# Nanobody design review: a polyketide cyclase / dehydrase target

The target was an Actinomycetes protein annotated as "polyketide cyclase / dehydrase and lipid transport".

Target sequence: MITVDHVAGFPHAPGTVFAVLSDIAGYPAWQSDVLEARVEGPLREGAPVSQVRKVMGRRTELDLTVDDYVPGEQITLRTAPGARPGVTQKYAVRQSGDGCEVEFRLELDGVPRMAEHLVRAQLGKQVPLLFERLGALLEA

Starting nanobody (VHH), numbered sequentially along the chain: QLQLVESGGGLVQAGGSLRLSCTASGSYLVIGWFRQGPGKEREFVAYIIASDGAIYYADSVKGRFTISRDNAKNTLYLQMNSLKSEDTAVYYCAAVDSANIFYAVWGKGTRVTVSS

All structures and binding outcomes here were computed, not measured.

## The binder's 101–104 stretch and the target helix

I31F/Y103F/A104M was predicted to render the binder less potent than the starting design. Binder Y103 had rested against target R84, while I31 and A104 had only grazed target M114. The variant could not be placed reliably, so its contacts offered no explanation.

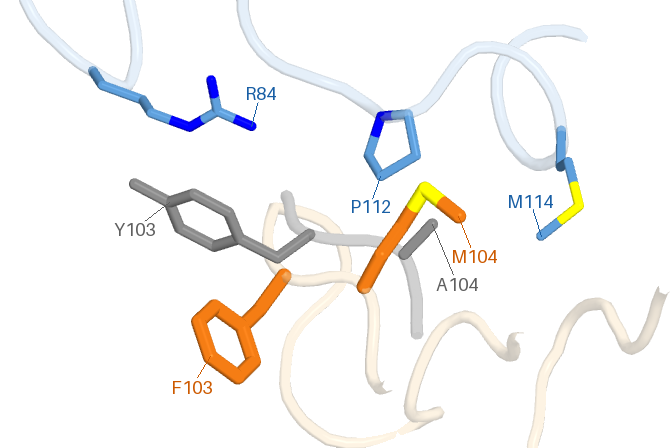
A104M and Y103F near target R84, P112 and M114, with old side chains in gray, new ones in orange and target residues in blue. Dashes in these pictures mark polar contacts in a single prediction; the text follows the consensus of the predictions, so the two can differ.

The L29F/Y56R/F102H variant was expected to bind far less strongly than the start, and no dependable pose emerged. Binder L29 and Y56 had met target L118 and H117, respectively, and F102 had lain against target P85, L108 and V111. Polar histidine may have suited that nonpolar patch poorly, though it was not tested alone.

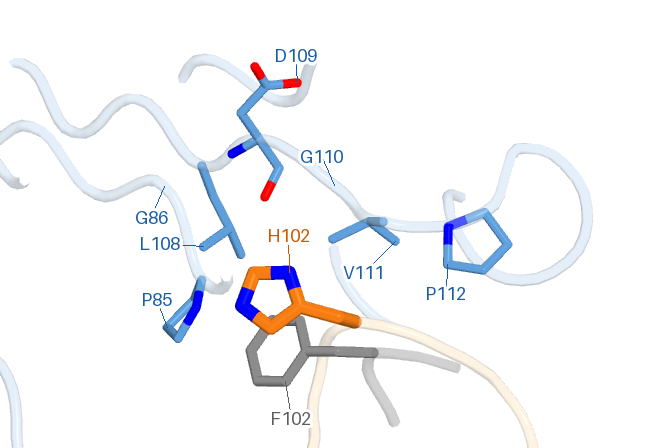
F102H among target P85, L108, G110, V111 and their neighbors.

Our model suggested that I31L/Y47I/A95L greatly hindered recognition relative to the start. Binder Y47 had covered target M114 and H117, whereas I31 and A95 had scarcely reached M114. Losing the aromatic ring was one possible cause, but the variant's placement was too uncertain to tell.

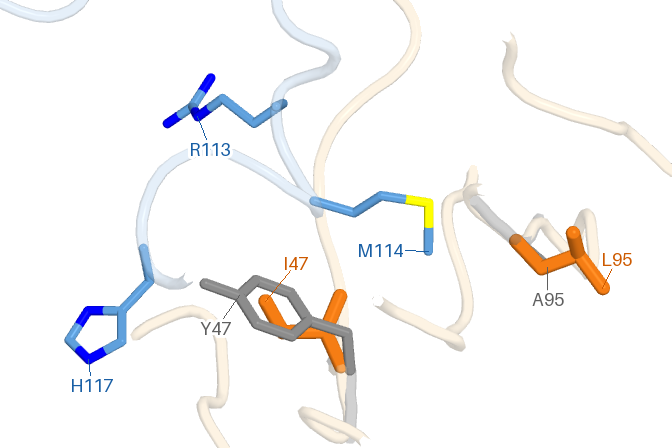
Y47I and A95L, overlaid on the earlier design's pose, near target R113, M114 and H117.

The computed outcome of V30T/I101V/A104Q was a more stable complex than the start, making this the current lead. Binder T30 gave up valine's contact with target A115 but stayed against M114 and hydrogen-bonded to its backbone. V101 kept target M56 and added V119, and the longer Q104 settled against target P112 and M114, which alanine had only brushed. Together, these gains apparently outweighed the loss of the contacts that binder F102 and Y103 had made with target R84.

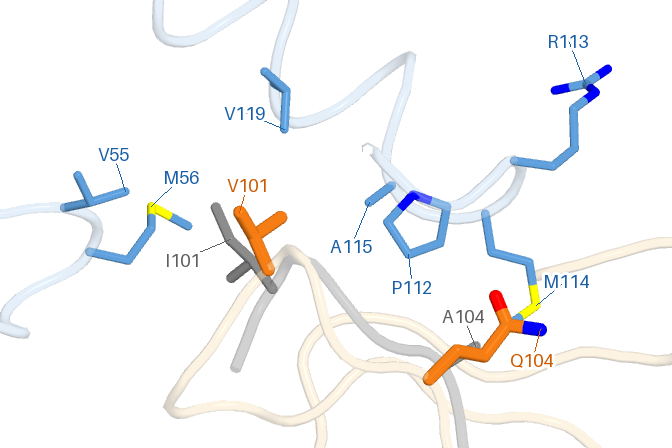
I101V and A104Q near target M56, P112, M114 and V119.

Predicted binding after V96Y/F102H was far weaker than for the current lead, with no trustworthy pose. Binder V96 had nestled against target P112, M114 and A115, where tyrosine may have been too large. Histidine again replaced the nonpolar ring facing target P85, L108, G110 and V111, so either mutation could have been responsible.

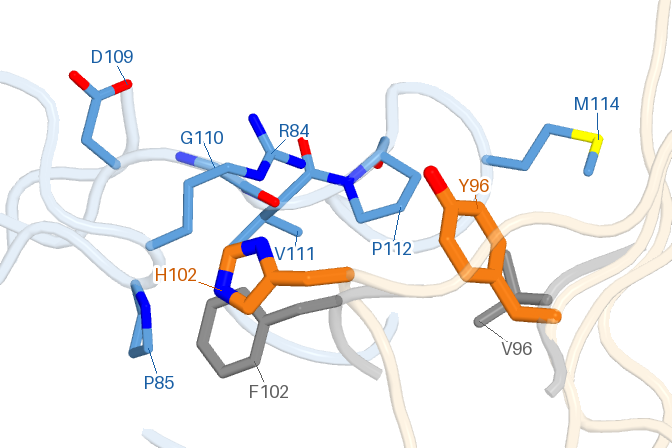
F102H and V96Y, overlaid on the earlier design's pose, near target P85, V111, P112 and M114.

In the model, I31Y/A95M/V101L rendered the binder far less potent than the current lead. It enlarged two binder residues at the fringe of target M114, along with the valine that had met target M56 and V119. Crowding was plausible, but there was no reliable structure to show it.

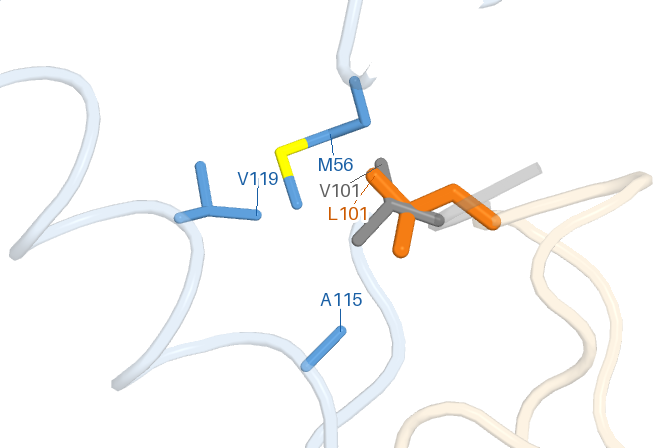
V101L near target M56, A115 and V119.

The V101L/F102M variant probably bound less strongly than the current lead, according to the prediction. Binder L101 retained target M56 but lost V119, and M102 retained target P85, G110 and V111 but lost L108. Binder V96 also parted from target P112. Both replacements were hydrophobic, which suggested that shape mattered here as well as greasiness.

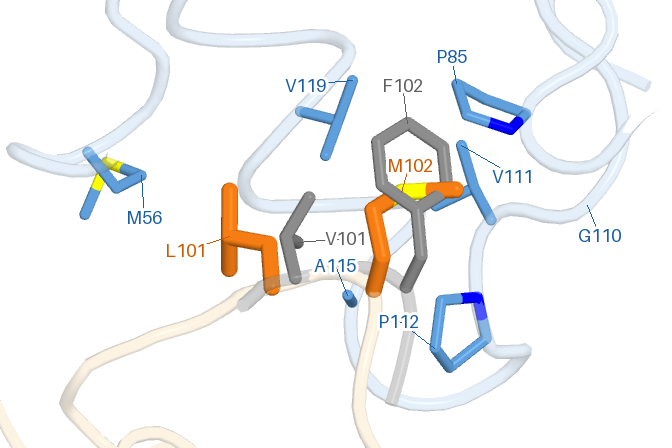
F102M and V101L near target M56, P85, V111 and V119.

Our model suggested that G32M/F102M severely hindered recognition compared with the current lead, leaving no credible pose. Binder G32 had just touched target M114, and F102 had occupied the patch around target V111. Because the previous variant had kept a pose with M102, suspicion fell on adding a side chain where glycine had none.

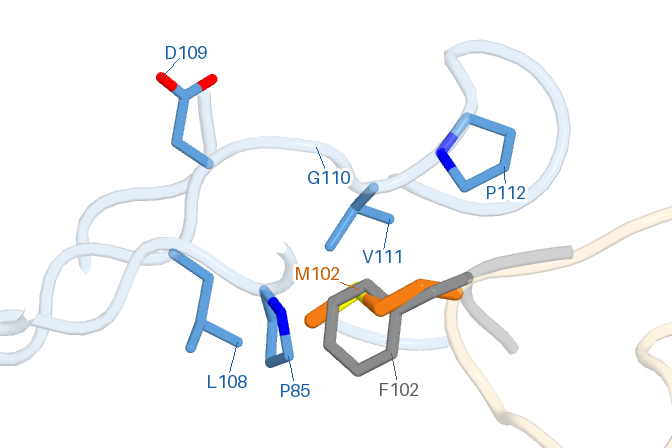
F102M beside target P85, L108, G110 and V111.

The predicted outcome of L29H/G32R/Y47L was a complex far less stable than the current lead's, with unresolved geometry. Binder L29 had leaned on target L118, and Y47 had contacted target M114 while hydrogen-bonding to H117. Leucine could not supply a side-chain hydrogen bond, and G32R introduced bulk and charge near the nonpolar target M114; both may have contributed.

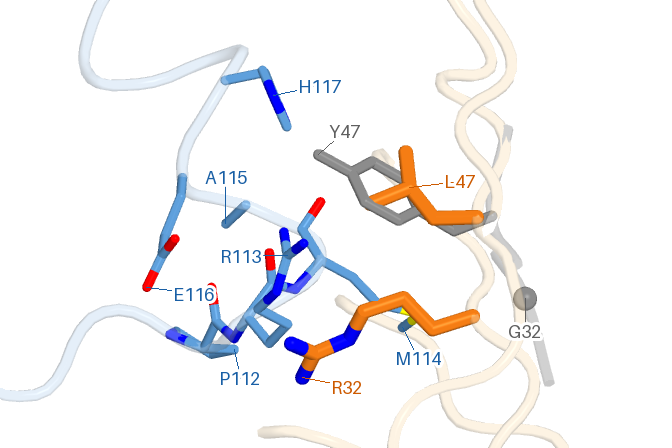
Y47L and G32R, overlaid on the earlier design's pose, along target P112 through H117.

## The target's M56–R58 stretch and the adjoining helix

Binding after L29M/Y103R was predicted to be stronger, and this variant became the current lead. Binder M29 preserved leucine's contact with target L118 and also reached target M56, plausibly because its longer, flexible side chain could span helix and loop. Y103 had only skimmed target P112, and R103 found no lasting partner. The contacts pointed toward methionine, although the mutations were never separated.

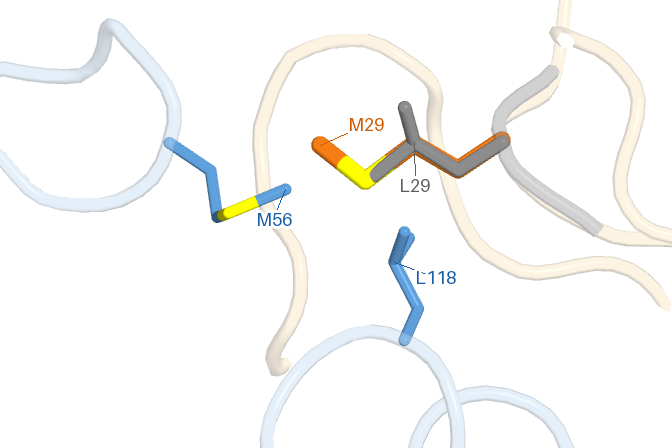
L29M with target M56 and L118.

T30V/Y56F/A99D was predicted to render the binder more potent than the current lead, and all three mutations were carried forward. Restoring binder V30 traded the hydrogen bond to target M114 for renewed packing against A115, while F56 met target H117 as tyrosine had. D99 made a backbone hydrogen bond to target R58, which alanine had hardly touched in the preceding lead. Its negative charge may have suited the arginine, but A99 had made such a bond in the starting design, so aspartate was not required for it.

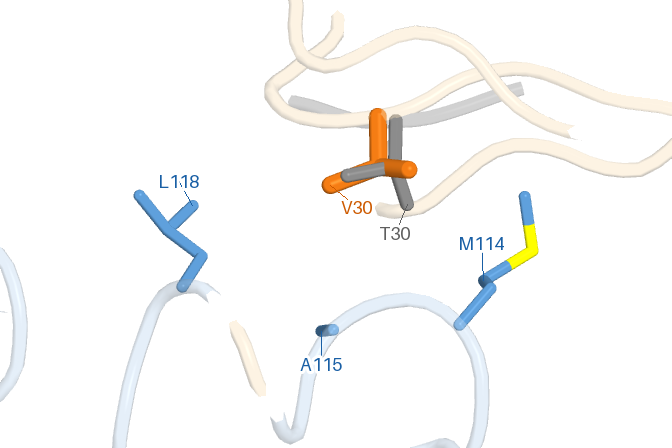
T30V near target M114, A115 and L118.

The F56L/D99F/N100H variant was expected to bind far less strongly than the current lead and could not be positioned with confidence. Binder D99 and N100 had both hydrogen-bonded to target R58, and F56 had lain against target H117. Replacing the small polar pair with rings may have disrupted the hold on R58, while F56L removed an aromatic partner for H117.

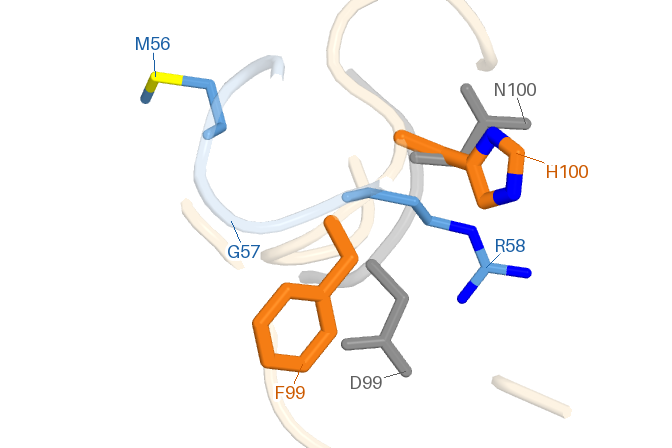
D99F and N100H near target M56, G57 and R58.

Our model suggested that F56Y/D99N/V101I, though chemically conservative, greatly hindered recognition relative to the current lead. Binder Y56 no longer held target H117, N99 lost the backbone hydrogen bond to target R58, and I101 met target V119 instead of M56. Binder V30 and F102 also lost target A115 and V55, respectively. Since tyrosine had reached H117 in earlier designs, a broader shift of the interface seemed likely.

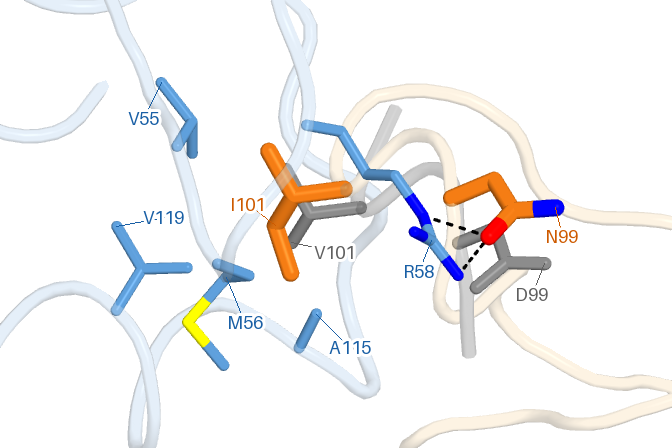
V101I and D99N near target V55, M56, R58 and V119.

The computed outcome of V101I/R103K/Q104A was a large destabilization relative to the current lead. Binder I101 again left target M56, this time for A115 and V119. A104 kept target P112 but lost M114, and K103 remained as peripheral as arginine. Elsewhere, binder V96 lost target A115, while Y47 gained packing and a hydrogen bond with target H117. That gain apparently could not offset the losses.

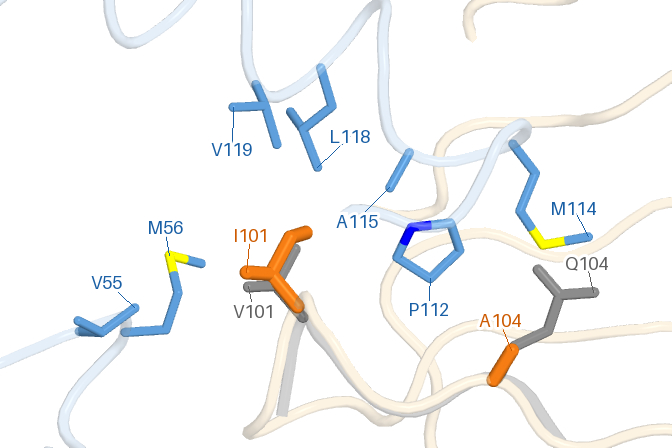
V101I and Q104A near target M56, P112, M114, A115 and V119.

## Target R58 and the surroundings of M114

Modelled binding after Y47F/I49L/N100Y was far weaker than for the current lead. Binder F47 still covered target M114, but L49 lost steady contact with target L118, and Y100 lay against target R58 without asparagine's hydrogen bond. Binder R103 also came close to R58, so repulsion between positive charges may have added to the cost.

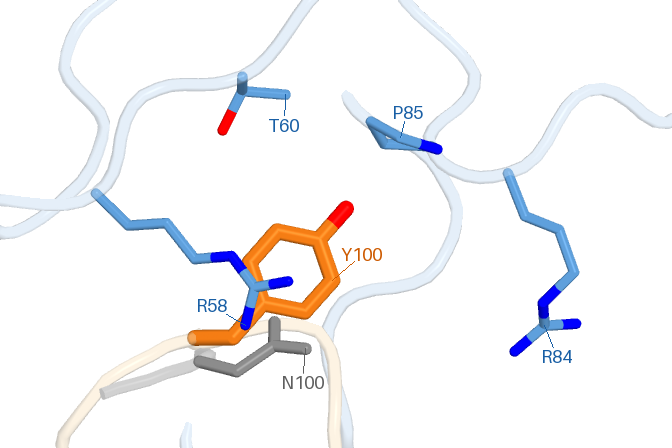
N100Y near target R58, T60, R84 and P85.

G32Y/V96M/N100D was predicted to render the binder far less potent than the current lead, and it yielded no convincing pose. Binder G32 and V96 had both bordered target M114, where larger residues may not have fitted. N100 had hydrogen-bonded to target R58; aspartate might in principle have paired with that arginine, but its own effect could not be read.

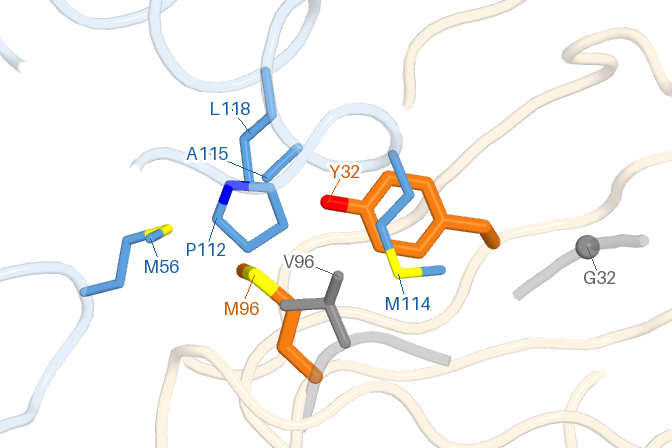
V96M and G32Y near target P112, M114, A115 and L118.

By prediction, the I31F/N100S variant probably bound less strongly than the current lead. Binder F31 lost isoleucine's faint touch on target M114, and S100 lost both the hydrogen bond and the packing with target R58, perhaps because serine was too short. A new contact between binder V101 and target V119 did not make up the difference.

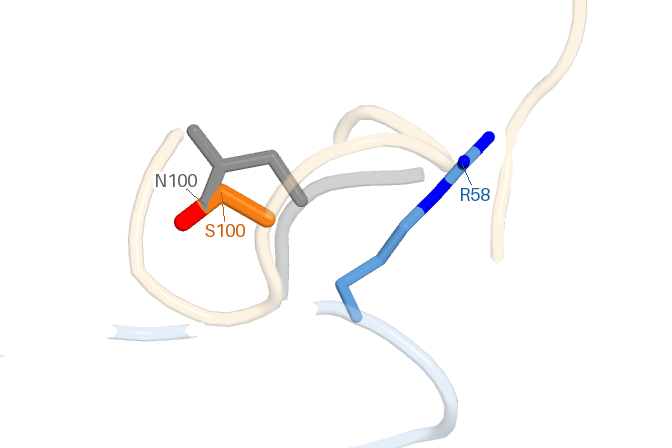
N100S beside target R58.

Our model suggested that F56Y/D99N/Q104T hindered recognition relative to the current lead. Binder Y56 kept target H117 this time, but N99 again lacked the backbone hydrogen bond to target R58. The shorter T104 only grazed target P112 and M114, and binder V30 lost target A115. Looser contact at both R58 and the helix was a plausible explanation.

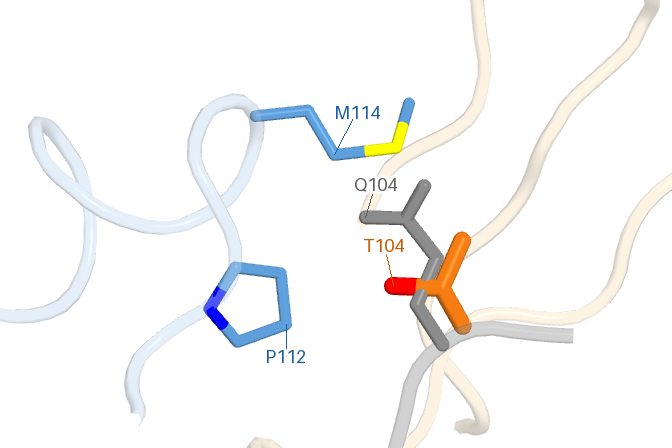
Q104T near target P112 and M114.

## The whole interface

The best design was the lead established by T30V/Y56F/A99D, which differed from the start by L29M/Y56F/A99D/I101V/Y103R/A104Q. It was predicted to bind far better than the starting nanobody, with moderate confidence in the modelled interface.

Final sequence: QLQLVESGGGLVQAGGSLRLSCTASGSYMVIGWFRQGPGKEREFVAYIIASDGAIFYADSVKGRFTISRDNAKNTLYLQMNSLKSEDTAVYYCAAVDSDNVFRQVWGKGTRVTVSS

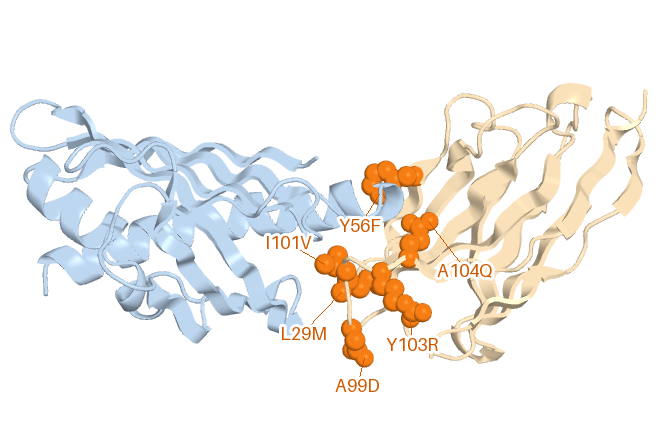
The whole final complex, with the target in pale blue, the binder in pale orange and side chains that differ from the start as orange spheres.

The predictions favored a largely hydrophobic cradle for target M114 and its neighbors: compact valines at binder positions 30 and 96, aromatic F34 and Y47, and a glutamine long enough to reach from 104. Farther along the helix, binder F56 met target H117, and I49 and M29 met target L118. Flexible M29 and small V101 shared target M56, while the ring of F102 covered the patch around target P85, L108 and V111. At target R58, the preference was for small polar binder residues, D99 and N100, making hydrogen bonds.

The predictions disfavored variants that added bulk at binder positions 31, 32, 95 or 96, replaced Y47, N100 or F102, enlarged V101 or shortened Q104. Because every variant combined mutations, these position-by-position preferences remained inferences.